User: The target is an archease domain-containing protein from Thermosipho: MYREIDHTADIAFEIVNDTFLGLLEDILKIIHDTYKVENINCNIAKVQEYDIKENEDGVFDIVNDWIAAIELGYFPVKIEKDKKYKTTFCSYSKIEGETFKALTYHNLKIEKKANKLSIKVVFDI

The starting binder is a nanobody: QLQLVESGGGLVQAGGSMRLSCAASRNISKYIFGWHRQAPGKQRELVAKIFASFTVYADSVKGRFTISRDNTKNTVYLQMNSLKVEDTAVYYCAASLAGSDEEYWGQGTQVTVSS

Predicted structure:
Amino acid sequence: MYREIDHTADIAFEIVNDTFLGLLEDILKIIHDTYKVENINCNIAKVQEYDIKENEDGVFDIVNDWIAAIELGYFPVKIEKDKKYKTTFCSYSKIEGETFKALTYHNLKIEKKANKLSIKVVFDI
Amino acid sequence: QLQLVESGGGLVQAGGSMRLSCAASRNISKYIFGWHRQAPGKQRELVAKIFASFTVYADSVKGRFTISRDNTKNTVYLQMNSLKVEDTAVYYCAASLAGSDEEYWGQGTQVTVSS
Repeated sequence: MYREIDHTADIAFEIVNDTFLGLLEDILKIIHDTYKVENINCNIAKVQEYDIKENEDGVFDIVNDWIAAIELGYFPVKIEKDKKYKTTFCSYSKIEGETFKALTYHNLKIEKKANKLSIKVVFDI
Repeated sequence: QLQLVESGGGLVQAGGSMRLSCAASRNISKYIFGWHRQAPGKQRELVAKIFASFTVYADSVKGRFTISRDNTKNTVYLQMNSLKVEDTAVYYCAASLAGSDEEYWGQGTQVTVSS
């Protein structure tokens, strides 16, 4: 006799902020705190603009764009909003330690409570 | 399902140029694309990747090969210049969607570089 054990290689965070940009800034901080990035060079930089709605799909698209760009040697250093959302990326030489494969769409939900926005983000590792 | 079809392979003399194309069956804007190659008796190796405007290349092809994309044609290209006999391989187009485990591969196209 044997039984299936539910096991996933995921990590989750709960984020609370006043603004949608603030949620993105906190997610960027999670990436900065998780990735051990060496030799960031902002003289070699790129900017991505995003045409998104301020909802779960927008978070999913931007954050997975960050993860994809890191795979190609560019680390996101700043997210800002002018008329559109923009990420500034700088080149880097090396990453050590844990990285994320993706932000999952499963249970990705923005909730509004008492003038705050909250979101739970789940990353595959 | 994303379908990928490579074309443009063939026979070329050393020092020559060739362009490979990878036509996708749908919009490619959210995909990471890569070209891989497998020479006879060798393991498949990464040649180049592209996502948006970001590109990365294997050391063995830097300065000679250029990956590019045309989102309006749903097509990714590999321009190969200054070809060497050691570039002889089957070249595969591959794609993955960020935020998904899904990975898609083309059938491959043969590139043969003669001396």

Where do they meet?

Reply: All structures and binding outcomes here are computed, with none measured. Numbering runs sequentially along each chain, without an antibody scheme.

The nanobody covers the target's helical residues Asp65, Ala68, Ala69, Glu71 and Leu72, and the neighbouring strand residues Lys46, Gln48, Tyr74 and Phe89. Its CDR2 loop supplies most of the contacts. Nanobody Lys49 forms a salt bridge with target Glu71, and Lys30, in CDR1, forms one with target Asp61. Each candidate is compared with the reference, the best design so far.

User: What does tyrosine in place of nanobody Phe54 do?

Reply: Phe54, in CDR2, nestles among target Lys46, Gln48, Ala69, Leu72, Tyr74 and Phe89. The substitution is predicted to be severely damaging. No reliable binding pose emerges, perhaps because the added hydroxyl lacks room or a hydrogen-bond partner in this pocket.

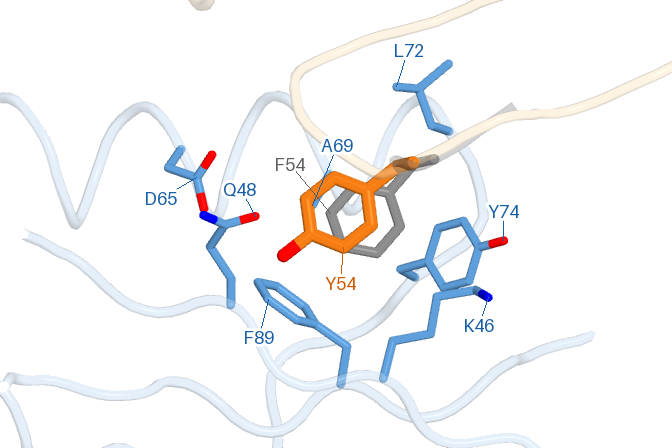
Tyrosine (orange) in place of Phe54 (gray), with target residues including Gln48, Leu72 and Phe89 in blue. Dashes in these pictures mark polar contacts in a single prediction; some don't hold up in repeat predictions, and the text doesn't count them.

User: And leucine in place of Ile32?

Reply: Ile32, in CDR1, rests against target Ala68. Leucine is predicted to be damaging, and the nanobody's placement becomes uncertain. The two side chains are the same size, so where they branch may matter.

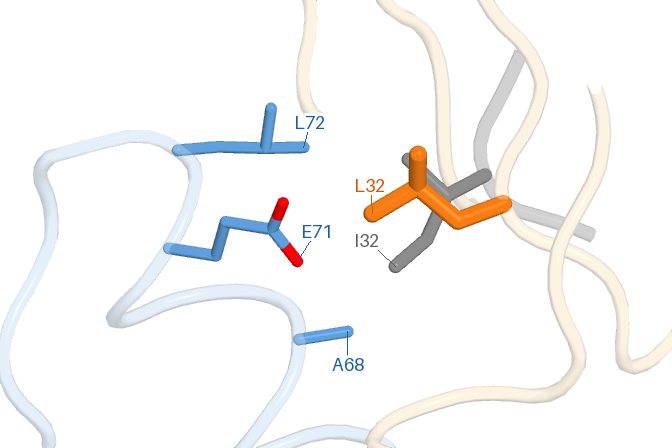
Leucine in place of Ile32, near target Ala68, Glu71 and Leu72.

User: What about asparagine in place of Ile32, with valine in place of Phe51?

Reply: Both original residues touch target Ala68, and Phe51, in CDR2, also covers Asp65 and Leu72. This candidate is predicted to be highly damaging, with no dependable pose. Lost hydrophobic surface is a plausible cause, though neither substitution can be singled out.

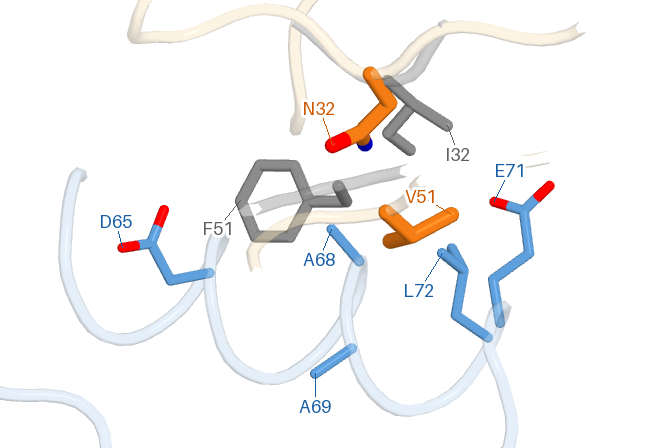
Asparagine in place of Ile32 and valine in place of Phe51, overlaid on the reference pose near target Asp65, Ala68 and Leu72.

User: How does lysine in place of Phe51 fare?

Reply: It removes the ring lying against target Asp65, Ala68 and Leu72. The change is predicted to be advantageous, and this candidate becomes the reference. Lys51 still contacts Ala68 and Leu72 and adds a salt bridge to target Glu71, which nanobody Ala98 in CDR3 now touches too. Lysine probably suits this spot because its hydrocarbon stem covers nonpolar surface while its charged tip reaches the acid.

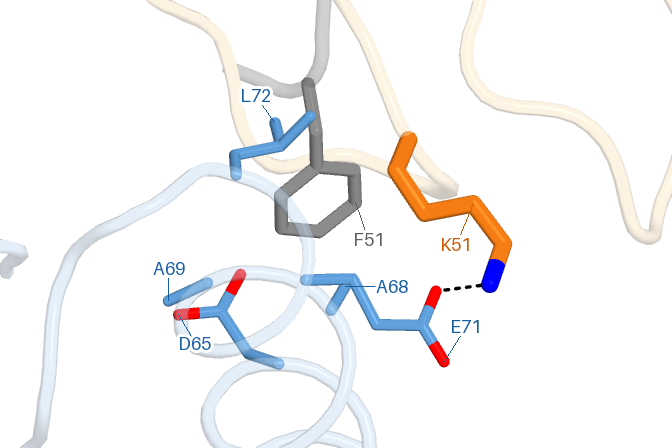
Lysine in place of Phe51, beside target Ala68, Glu71 and Leu72.

User: What happens with isoleucine in place of Phe54?

Reply: Phe54 still occupies the pocket between the target's helix and strands. Isoleucine is predicted to be very damaging and yields no trustworthy pose. Hydrophobicity alone seems insufficient without the ring's reach and flat shape.

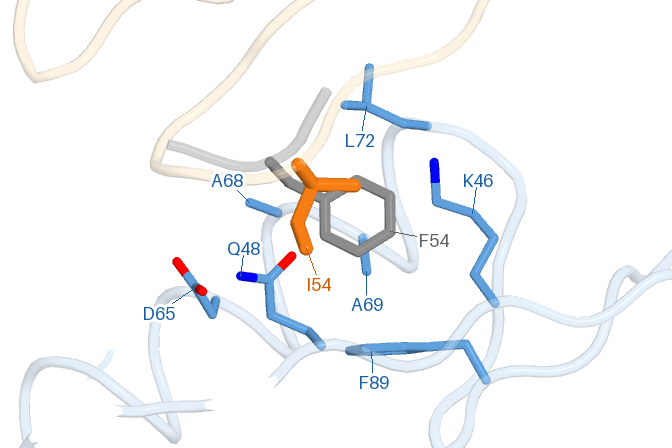
Isoleucine in place of Phe54, among target Gln48, Ala69, Leu72 and Phe89.

User: And methionine in place of Phe33?

Reply: Phe33, in CDR1, has no consistent contact with the target. Methionine is predicted to be advantageous and is carried forward. It makes no consistent contact either, so the interface contacts do not explain the gain.

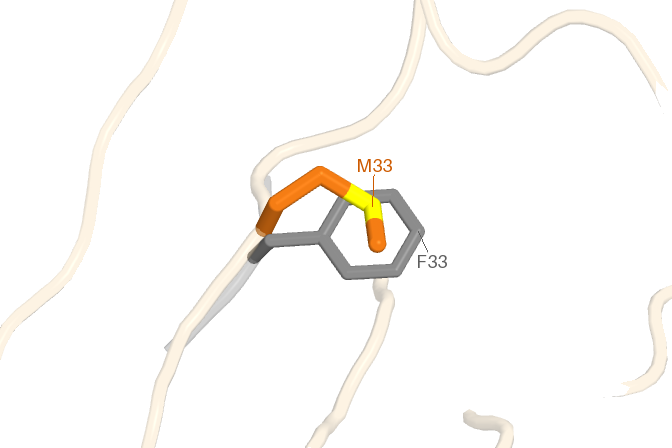
Methionine in place of Phe33, with no target residue close enough to draw.

User: What of arginine in place of Lys51, plus tyrosine in place of Phe54?

Reply: Lys51 bridges to target Glu71 while touching Ala68 and Leu72, and Phe54 fills the pocket. Together the substitutions are predicted to be severely damaging, leaving the pose unresolved. Tyrosine's earlier result suggests it could account for this, so arginine's own effect remains unknown.

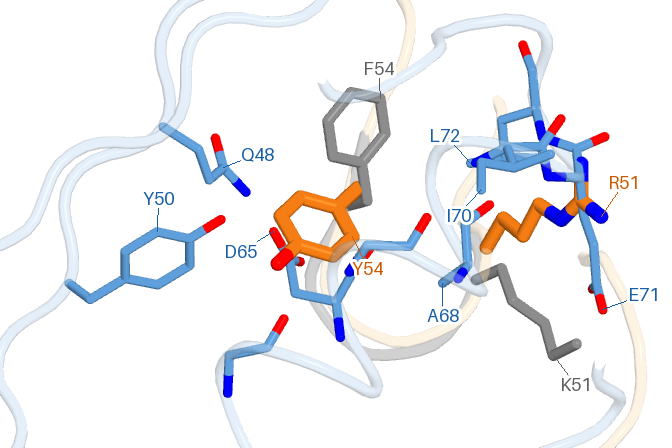
Arginine in place of Lys51 and tyrosine in place of Phe54, overlaid on the reference pose near target Asp65, Glu71 and Leu72.

User: How about glycine in place of Lys30 and arginine in place of Phe54?

Reply: In the current reference, Lys30 pairs with target Asp6, and Phe54 keeps its pocket contacts. The pair of changes is predicted to be strongly damaging, and no credible complex results. Burying a charge in the pocket is probably costly, but the missing salt bridge could contribute.

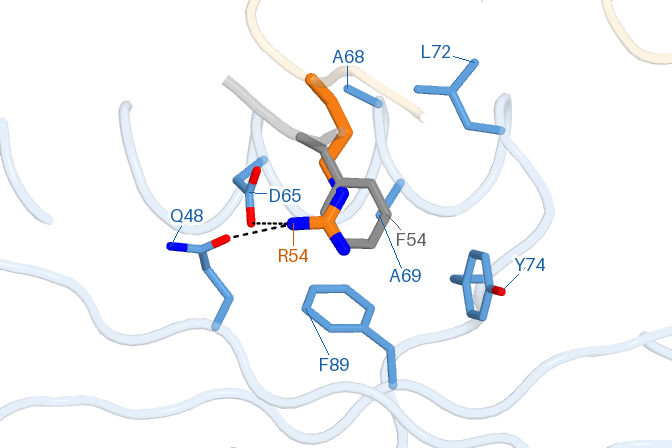
Arginine in place of Phe54, near target Asp65, Leu72, Tyr74 and Phe89.

User: What follows from phenylalanine in place of Ile32 and valine in place of Ile50?

Reply: Ile32 now lies against target Glu71 and Leu72, while Ile50, in CDR2, only grazes Leu72. This combination is predicted to be highly damaging. The nanobody cannot be placed with confidence. A ring at position 32 might crowd the helix, although the two effects cannot be separated.

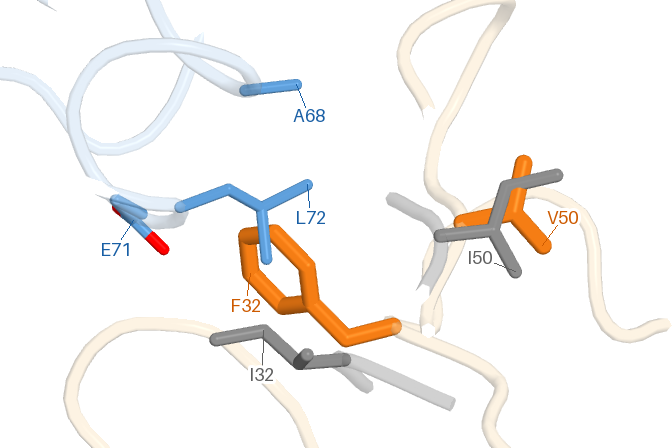
Phenylalanine in place of Ile32 and valine in place of Ile50, with target Ala68, Glu71 and Leu72.

User: And glycine in place of Ile50, alone?

Reply: Ile50 has just that marginal contact with target Leu72. Glycine is predicted to be damaging. The light touch persists, but nanobody Lys51 shifts its packing from Leu72 to Glu71. Isoleucine may help hold the loop in shape, which flexible glycine would do poorly.

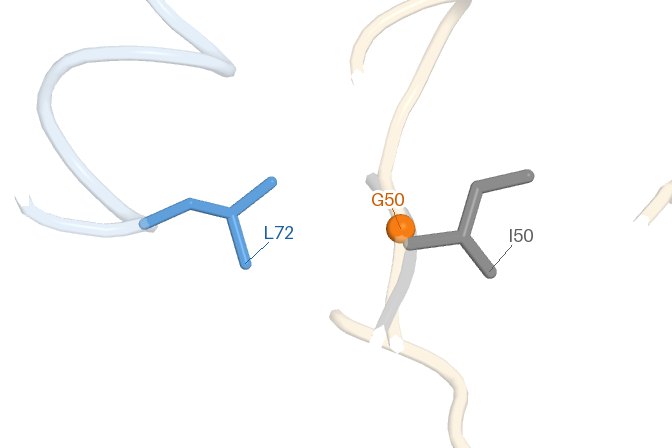
Glycine in place of Ile50, beside target Leu72.

User: What does valine in place of Phe54 do?

Reply: The ring spans from Ala69 and Leu72 on the target's helix to Lys46, Gln48, Tyr74 and Phe89 on its strands. Valine is predicted to be very damaging. It reaches only Asp65, Ala69 and Leu72, apparently too short to engage the strand side of the pocket.

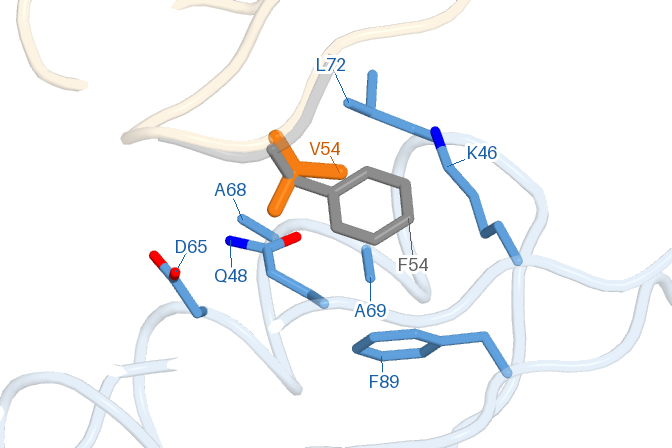
Valine in place of Phe54, with target Asp65, Ala69, Leu72 and Phe89.

User: How does leucine in place of Ile32 fare in the current reference?

Reply: Here Ile32 contacts both Glu71 and Leu72 of the target, and the substitution is predicted to be strongly damaging. Leucine keeps only Leu72. Nanobody Ala98 also loses Glu71, and Lys51 trades its packing on Leu72 for Glu71. Altered branching seems to unsettle several side chains sharing this stretch of helix.

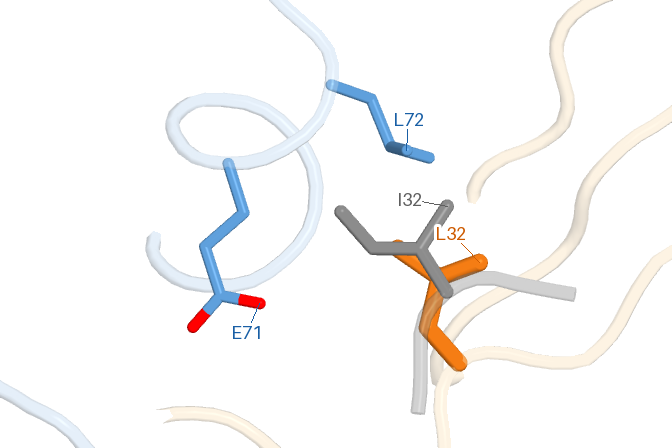
Leucine in place of Ile32, next to target Glu71 and Leu72.

User: And tryptophan in place of Phe54?

Reply: Phenylalanine's pocket contacts include target Lys46 and Gln48. The larger ring is predicted to be severely damaging. It gives up those two while keeping the rest, adding contact with Ala68 and Asp65 and a hydrogen bond to the latter. Meanwhile nanobody Thr55 loses its backbone hydrogen bond to target Lys46, and Val56 leaves target Tyr74. The extra bulk probably pushes CDR2 off the strands, costing more than the new bond returns.

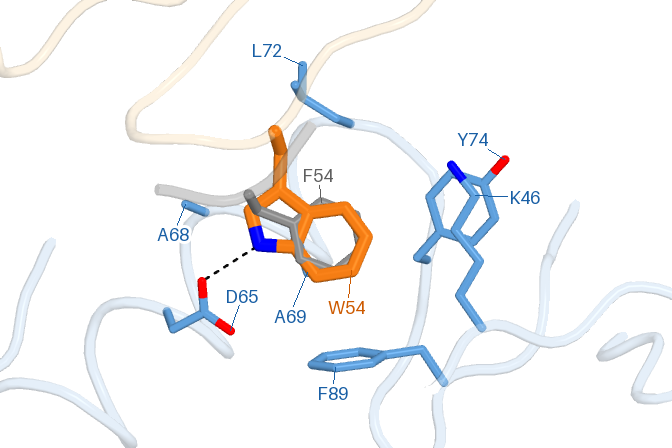
Tryptophan in place of Phe54, among target Lys46, Asp65, Leu72 and Tyr74.

User: What about phenylalanine in place of Lys51, with arginine in place of Ser53?

Reply: Lys51 holds the salt bridge to target Glu71, and Ser53, also in CDR2, hydrogen-bonds to target Asp65. Replacing both is predicted to be highly damaging. Phe51 lies against Ala68, Glu71 and Leu72 but cannot pair charges, and Arg53 merely brushes target Asp61 and Asp65. Losing both polar links is the likely cost, as having acids nearby does not guarantee arginine a salt bridge.

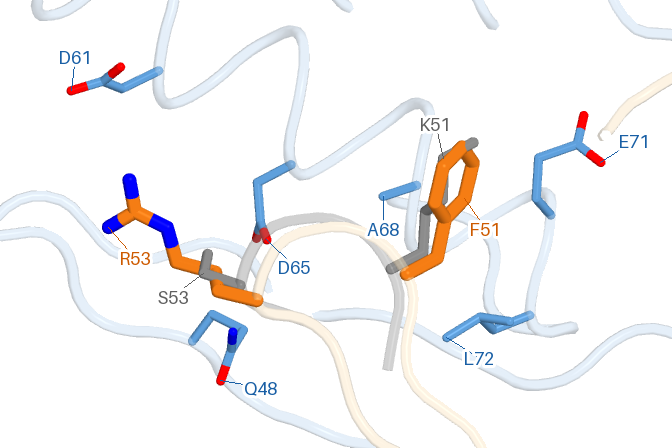
Phenylalanine in place of Lys51 and arginine in place of Ser53, near target Asp61, Asp65 and Glu71.

User: What comes of proline in place of Phe54 and histidine in place of Val56?

Reply: Phe54 sits in the pocket, with its CDR2 neighbour Val56 against target Leu72 and Tyr74. This candidate is predicted to be very damaging and has no reliable pose. Proline removes the ring and constrains the backbone, while histidine brings polarity to a nonpolar contact. Either could be responsible.

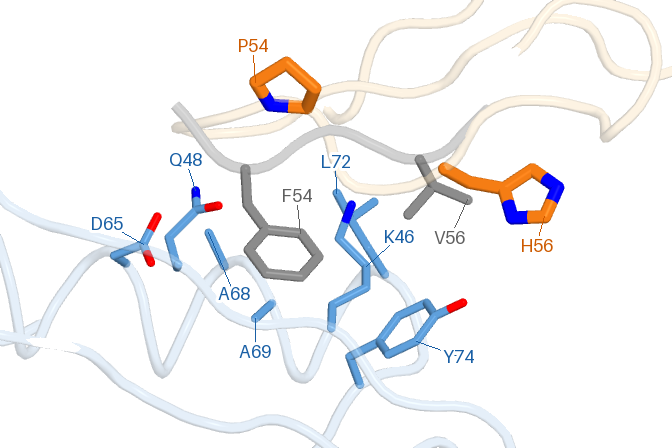
Proline in place of Phe54 and histidine in place of Val56, overlaid on the reference pose near target Lys46, Leu72 and Tyr74.

User: And glycine in place of Ala52, with aspartate in place of Gly99?

Reply: Ala52, in CDR2, skims target Ala68, and Gly99, in CDR3, has no lasting target contact. The combination is predicted to be advantageous and becomes the reference. Gly52 makes no regular contact, Asp99 just reaches target Lys101, and nanobody Ser53 loses its hydrogen bond to Asp65. Attraction to Lys101 or an easier CDR2 turn might help, but the contacts neither explain the gain clearly nor assign it to one substitution.

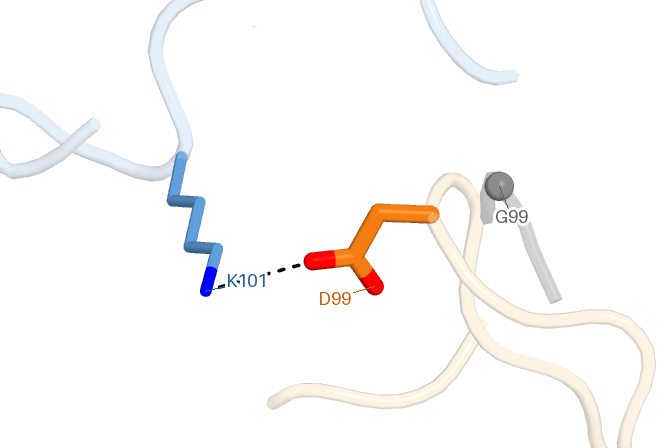
Aspartate in place of Gly99, near target Lys101.

User: How does tryptophan in place of Thr55 fare?

Reply: Thr55, in CDR2, makes a backbone hydrogen bond to target Lys46. Tryptophan there is predicted to be damaging. The bond disappears, leaving only glancing contacts with Lys46, Gln48 and Leu72. A bulky side chain may pull the backbone out of bonding position.

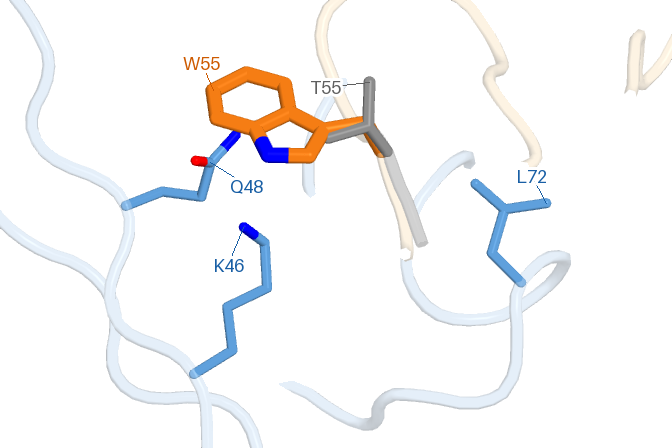
Tryptophan in place of Thr55, beside target Lys46, Gln48 and Leu72.

User: What about methionine in place of Ser53?

Reply: Ser53 now makes only faint contact with target Gln48 and Asp65. The substitution is predicted to be strongly damaging. Methionine settles against target Lys46, Val47 and Gln48, and the nanobody shifts. Its Lys30, Lys49 and Lys51 gain salt bridges to target Asp61, Glu71 and Asp65, respectively, but Ile32 and Lys51 lose Glu71, and Phe54 loses Gln48. Accommodating the longer side chain seems to disrupt a better fit, despite the new salt bridges.

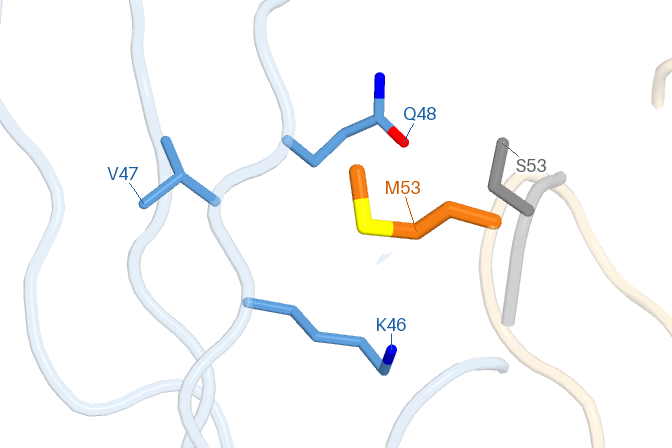
Methionine in place of Ser53, with the reference overlaid on the new pose near target Lys46, Val47 and Gln48.

User: Which design comes out best overall?

Reply: It carries methionine in place of Phe33, lysine in place of Phe51, glycine in place of Ala52 and aspartate in place of Gly99. Together these are predicted to be highly advantageous over the start, and the interface is modelled with confidence.

Its sequence is: QLQLVESGGGLVQAGGSMRLSCAASRNISKYIMGWHRQAPGKQRELVAKIKGSFTVYADSVKGRFTISRDNTKNTVYLQMNSLKVEDTAVYYCAASLADSDEEYWGQGTQVTVSS

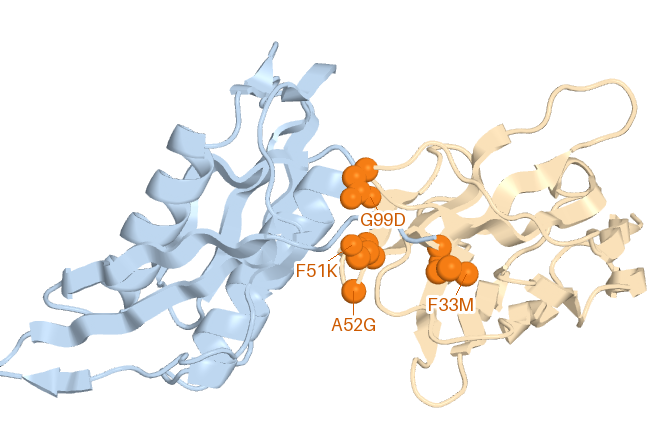
The whole final complex, with the target pale blue, the nanobody pale orange and side chains that differ from the start as orange spheres.

User: What does this target want from a binder?

Reply: Above all, the predictions favor phenylalanine at nanobody position 54, filling the pocket between helix and strands. Smaller aliphatic residues and larger aromatic ones both fare much worse there.

Around that anchor, they favor lysine at 51 to cover target Ala68 and Leu72 while pairing with Glu71, and isoleucine at 32 against Glu71 and Leu72. Nanobody Thr55 supplies the backbone hydrogen bond to target Lys46, and Val56 covers target Leu72 and Tyr74. Nanobody Lys49 and Ala98 add packing on the helix, though neither is varied. Outside the main contacts, the preference is for Met33, Ile50, and Gly52 together with Asp99, for less certain reasons.

The predictions argue against leucine at 32, glycine at 50, and long or bulky side chains at 53 and 55. New contacts appear to be a poor trade when they loosen the fit in the pocket or along Glu71 and Leu72.